Student: The target is the heat shock protein Hsp20 from Nitrososphaerota.

Target sequence: MTKDQKPQFKAREAEAKNWVYDLIKGDNQFVFVAEVPGPDDKIMVRLIDGILYVRGSGGFSKEVIIEGSNEMQISDFKYRNGVLTLKIN

Starting minibinder: SSEAAREVIEELQELFEDRLEGYLDIVRDFRRRGEFSEALAASIERAIRQSFARYRERVREVVEEHGLDFSEASRALRINYRRAMRELRRLAAQ

Tutor: All structures and binding outcomes here are model predictions, so experiments might show something different.

Student: I'm deciding whether to order E64K. The binder's E64, in helix 2, has no steady target contact. Does the variant bind better or worse than the starting design?

Tutor: Neither; predicted binding is about the same. K64 finds no lasting partner either, which probably explains why reversing the charge matters so little. The starting design remains the running best.

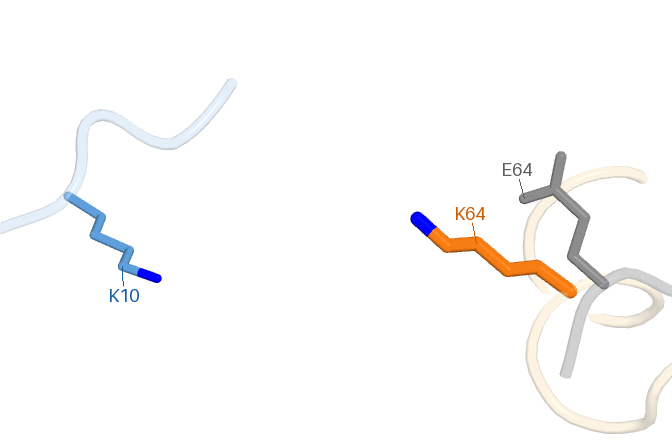
E64K near target K10, with the old side chain gray, the new one orange and target residues blue. Only one of the repeated predictions is pictured each time, with dashes for its possible hydrogen bonds; the text goes by what most predictions agree on, which may be fewer bonds.

Student: Binder R19, in helix 1, forms a salt bridge with target E35, hydrogen-bonds to the N81 backbone and rests on G82 and V83. Binder A47 grazes target V20. If built, would R19Q+A47K beat the running best?

Tutor: Probably not; it is predicted to fall far short, with no reliable bound arrangement. Glutamine cannot keep the salt bridge, and lysine brings charge beside a nonpolar valine. Either substitution could be responsible.

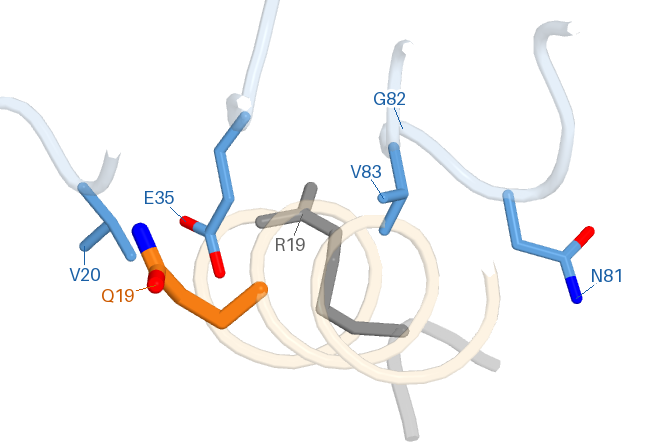
R19Q overlaid on the earlier pose, with target V20, E35, N81, G82 and V83.

Student: The binder's loop residue F36 has no consistent target contact. Can F36H out-bind the running best?

Tutor: No, the prediction is a tie. Histidine also stays clear of the target, so this ring seems to contribute little to the interface.

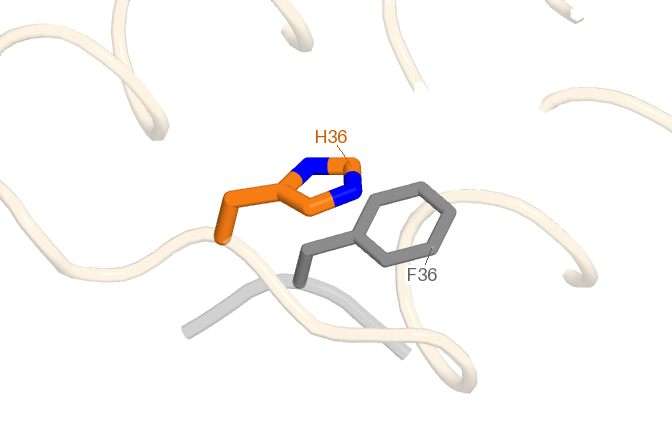
F36H, with no target residue close enough to draw.

Student: Binder R54, in helix 2, forms a salt bridge with target E35. Is R54M better or worse?

Tutor: Neither, as modelled. Methionine gives up the bridge and settles against target V20, so a nonpolar contact may compensate for a charged one. R54 stays.

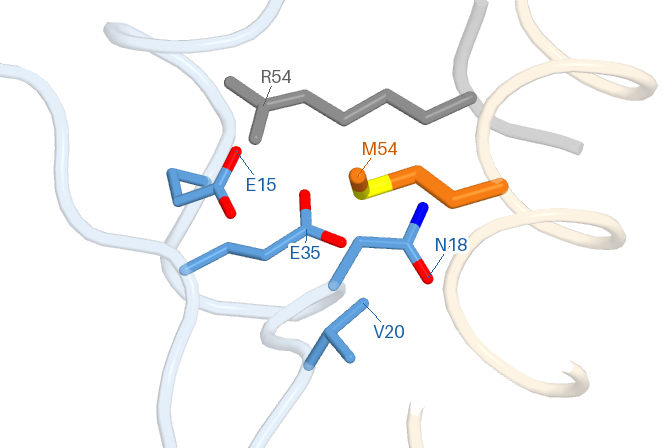
R54M with target E15, N18, V20 and E35.

Student: In binder helix 1, V8 has no steady partner, while F30 lies against target V31 and T85. Would V8E+F30Y beat the running best?

Tutor: Most likely, yes: predicted binding improves, and both substitutions carry forward. Y30 lies against target V31 and K87, E8 has no steady contact here, and binder D25 gains a salt bridge with target K78. Tyrosine's ring and polar tip may suit a site shared by valine and lysine, but this variant cannot divide the credit.

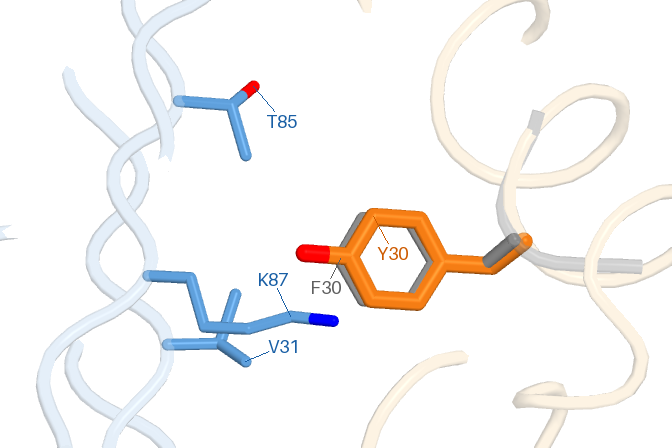
F30Y with target V31, T85 and K87.

Student: Binder Y23, in helix 1, covers target V33, E35 and V83 and hydrogen-bonds to that glutamate. Binder Y30 meets target V31 and K87. Can Y23F+Y30F out-bind the new running best?

Tutor: No, it is computed to fall far short. F23 keeps its neighbors but loses the hydrogen bond, and F30 retains only target V31. The binder shifts, and its R19 loses the bridge to target E35. The Y23 hydroxyl may help organize the polar contacts there, although both hydroxyls disappear together.

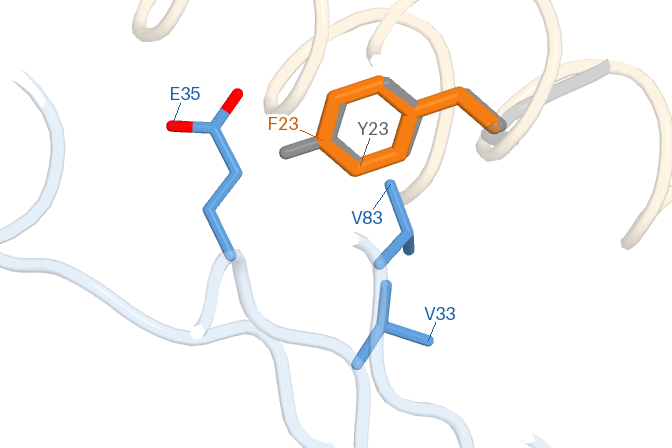
Y23F with target V33, E35 and V83, the old binder overlaid on the new pose.

Student: Binder D29, in helix 1, forms a salt bridge with target K78. Does D29I bind better or worse?

Tutor: Worse; predicted binding drops. Isoleucine touches K78 but cannot pair with its charge, and binder D25 loses its bridges to target K78 and R80. Extra packing by binder I26 and Y30 apparently fails to replace that attraction.

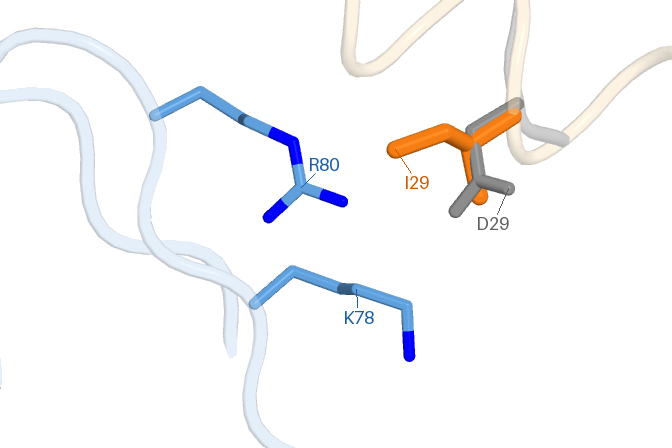
D29I with target K78 and R80, the old binder overlaid on the new pose.

Student: Binder G22, in helix 1, just brushes target R80, N81 and V83. Would G22M beat the running best?

Tutor: Probably not; expected binding is far worse, and no convincing complex emerges. Having no side chain probably lets glycine bring the helix close to the target, where methionine would have no room.

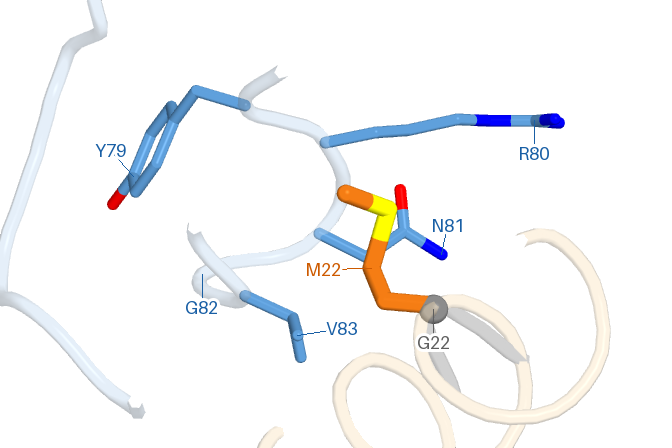
G22M overlaid on the earlier pose, with target Y79, R80, N81, G82 and V83.

Student: Binder D29 pairs with target K78, and binder Q50, in helix 2, leans on target V20. Can D29N+Q50I out-bind the running best?

Tutor: No, it falls far short in the prediction. I50 still meets V20, but N29 hardly reaches K78, and binder Y30 loses target K87. Losing the negative charge is a plausible cause, consistent with D29I, though Q50I may contribute.

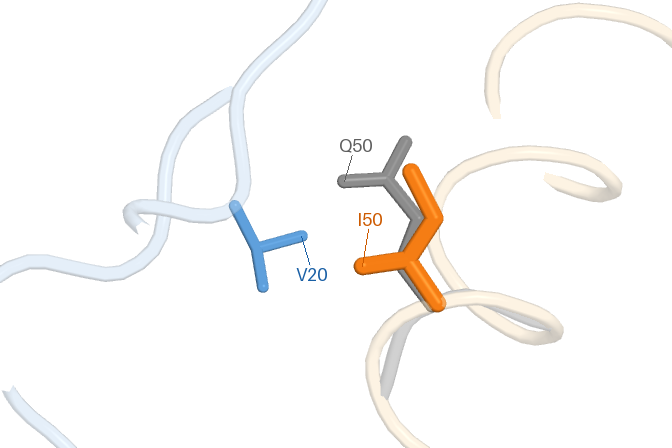
Q50I with target V20, the old binder overlaid on the new pose.

Student: Q50R changes only that binder glutamine resting on target V20. Is it better or worse?

Tutor: Neither; computed binding is about the same. Arginine keeps the V20 contact and adds a hydrogen bond to the target's Y21 backbone. The cost of restraining a flexible, well-hydrated side chain may cancel that gain. Q50 stays.

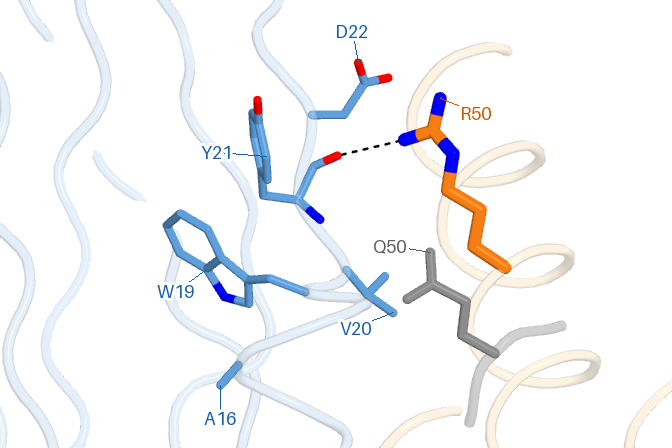
Q50R with target A16, W19, V20, Y21 and D22.

Student: Binder R33, in helix 1, bridges to target D76 but sits near the similarly charged K87. Binder S43, in helix 2, hydrogen-bonds to target D22 and touches I24. Would R33Q+S43V beat the running best?

Tutor: Probably not; it is predicted to be far worse, with no dependable placement on the target. Glutamine removes the salt bridge along with any repulsion, and valine lacks serine's hydroxyl. Either loss might matter.

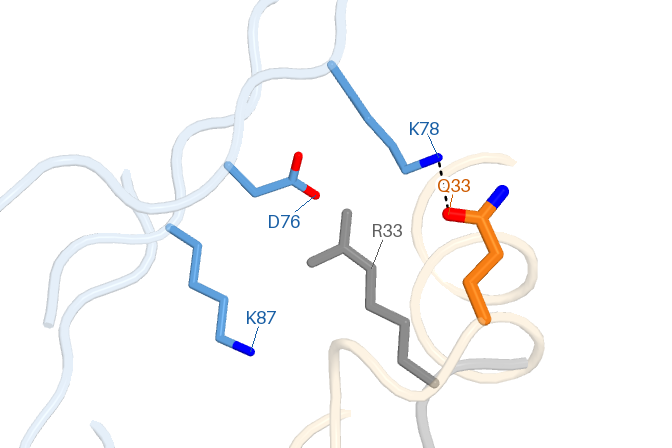
R33Q with target D76, K78 and K87.

Student: Binder D25, in helix 1, bridges to target K78 and R80 and nestles against the latter. Can D25E out-bind the running best?

Tutor: No, modelled binding is far weaker. E25 loses the bridges and only skims R80. The charge is unchanged, so the extra methylene probably puts the carboxylate in an unsuitable place.

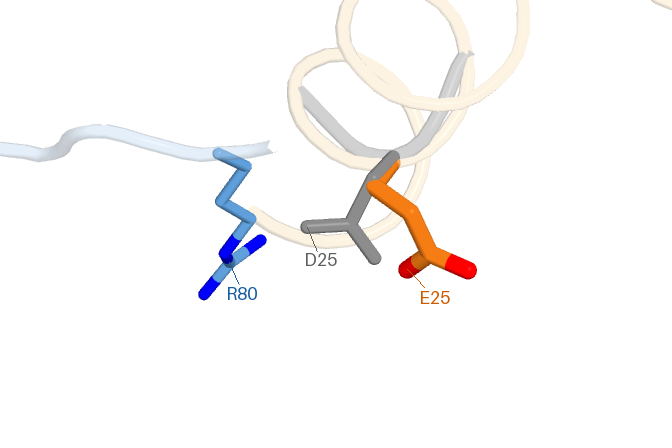
D25E with target R80, the old binder overlaid on the new pose.

Student: Binder L40, in helix 2, makes only glancing contact with target I24. Is L40V better or worse?

Tutor: Worse; predicted binding drops sharply. Valine sits more firmly against I24, but the binder shifts, losing its D25 bridge to target K78 and its Y30 contact with K87 while gaining contacts elsewhere. The local contact doesn't explain the drop. Perhaps the shorter, beta-branched side chain disturbs how the helices fit together.

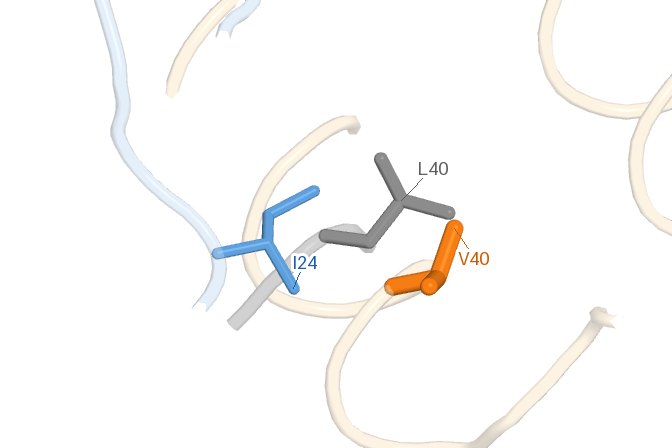
L40V with target I24.

Student: Binder Y30 rests against target V31 and K87. If built, would Y30H beat the running best?

Tutor: Probably not; it is expected to fall far short, and its position on the target is uncertain. Phenylalanine and tyrosine both support a modelled complex here, so histidine may be too small and polar to cover V31.

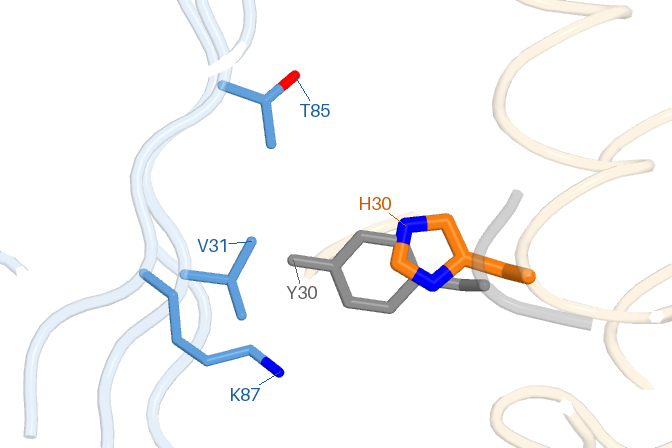
Y30H overlaid on the earlier pose, with target V31, T85 and K87.

Student: Binder A47, in helix 2, scarcely reaches target V20. Can A47L out-bind the running best?

Tutor: Yes, the prediction says it can. Leucine contacts target V20, Y21, D22 and V33, although binder I44 loses its contact with V33. It probably fills a partly nonpolar space that alanine leaves open. A47L joins V8E+F30Y in the running best.

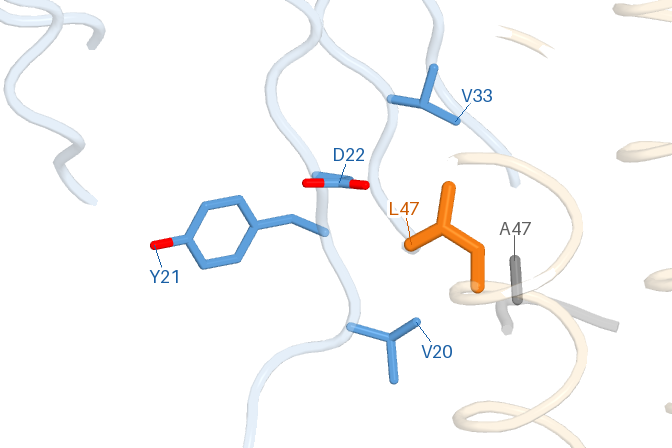
A47L with target V20, Y21, D22 and V33.

Student: In that design, binder L15, in helix 1, lies against Q8 and F9 in a target loop. Does L15K bind better or worse?

Tutor: Far worse; predicted binding drops, and no trustworthy arrangement remains. Leucine's nonpolar surface suits a phenylalanine ring, whereas shielding lysine's charge from water there is probably costly.

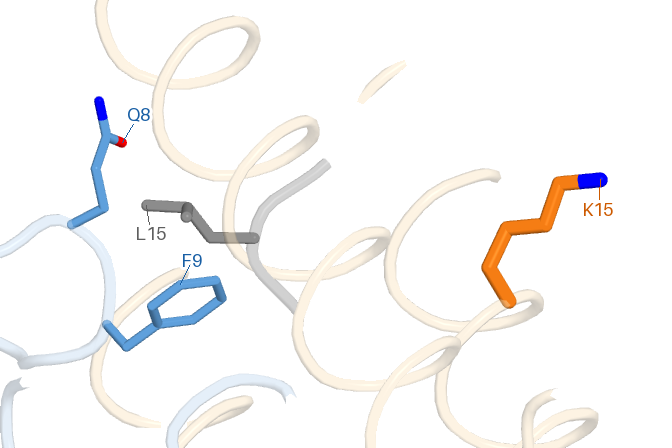
L15K overlaid on the earlier pose, with target Q8 and F9.

Student: Binder R19 now touches target F9 as well as G82 and V83, and keeps its bonds to target E35 and the N81 backbone. Would R19E beat the running best?

Tutor: Probably not; computed binding falls far short. Those interactions vanish, leaving a negative charge beside target E35. Repulsion and lost packing likely both contribute, and this single substitution supports the suspicion about R19 from R19Q+A47K.

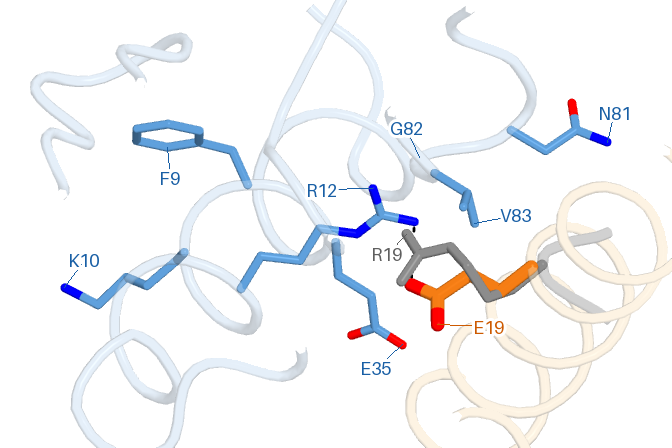
R19E with target F9, E35, N81, G82 and V83 among its neighbors.

Student: Binder D25 now lies against target R80 and forms a salt bridge with it. Can D25N out-bind the running best?

Tutor: No, it is predicted to fall short. Asparagine is similar in size but neutral, and keeps only a faint contact with R80. Together with D25E, this suggests that both charge and length matter here.

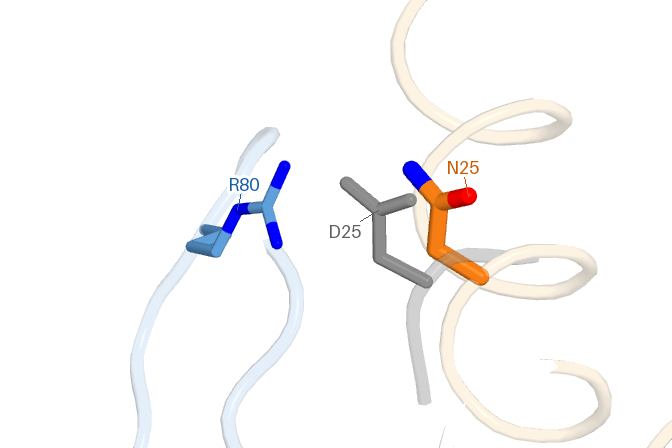
D25N with target R80.

Student: Binder S43 hydrogen-bonds to target D22 and touches I24, while binder Q50 meets target V20. Is S43N+Q50V better or worse?

Tutor: Far worse in the prediction, with no well-defined complex. Asparagine may not fit where serine bonds, and valine is shorter and less suited to a helix than glutamine. Both variants that replace S43 fare badly, but neither isolates it.

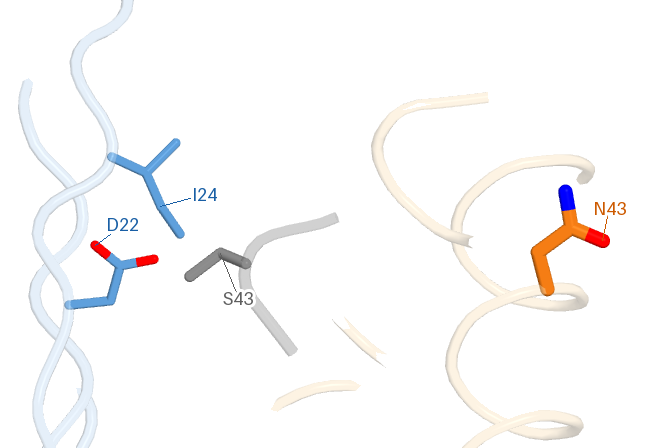
S43N overlaid on the earlier pose, with target D22 and I24.

Student: Which design is best overall?

Tutor: V8E+F30Y+A47L, which has a confidently modelled interface and is predicted to bind far better than the start. In this complex, binder E8 also forms a salt bridge with target R12.

Final sequence: SSEAAREEIEELQELFEDRLEGYLDIVRDYRRRGEFSEALAASIERLIRQSFARYRERVREVVEEHGLDFSEASRALRINYRRAMRELRRLAAQ

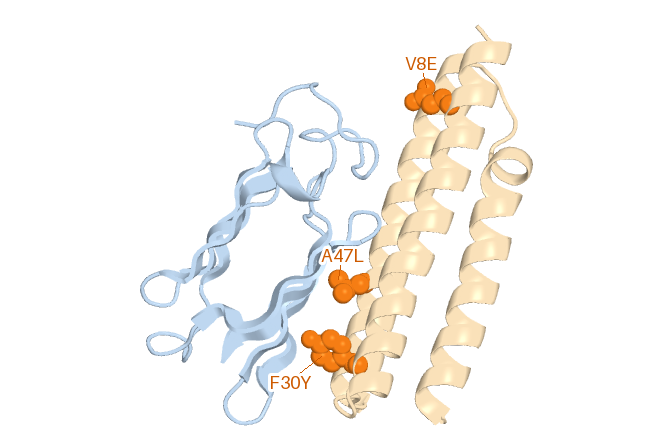
The whole final complex, with the target pale blue, the binder pale orange and side chains that differ from the start as orange spheres.

Student: So what does this target want from a binder?

Tutor: The predictions favor well-placed charges around snug nonpolar packing. On binder helix 1, that means arginine at 19 for target E35 and the N81 backbone, aspartate at 25 for target R80, and a negative charge at 29 for target K78. They also favor leucine at 15 against target F9, glycine at 22 for close approach, and a large aromatic ring at 30 over target V31. On helix 2, leucine is preferred at 40 and at 47, where it reaches target V20 and V33 and gives the clearest single gain.

Binder Y23, R33 and S43 look worth keeping for their bonds to target E35, D76 and D22, respectively, though that evidence comes from paired substitutions. Binder positions 36, 50, 54 and 64 each tolerate a substitution without benefit.

The predictions argue against charge at binder position 15, an acid at 19, bulk at 22, neutral side chains at 25 or 29, and histidine at 30. They also warn against assuming that a conservative substitution is safe, since D25E and L40V both bring large computed losses.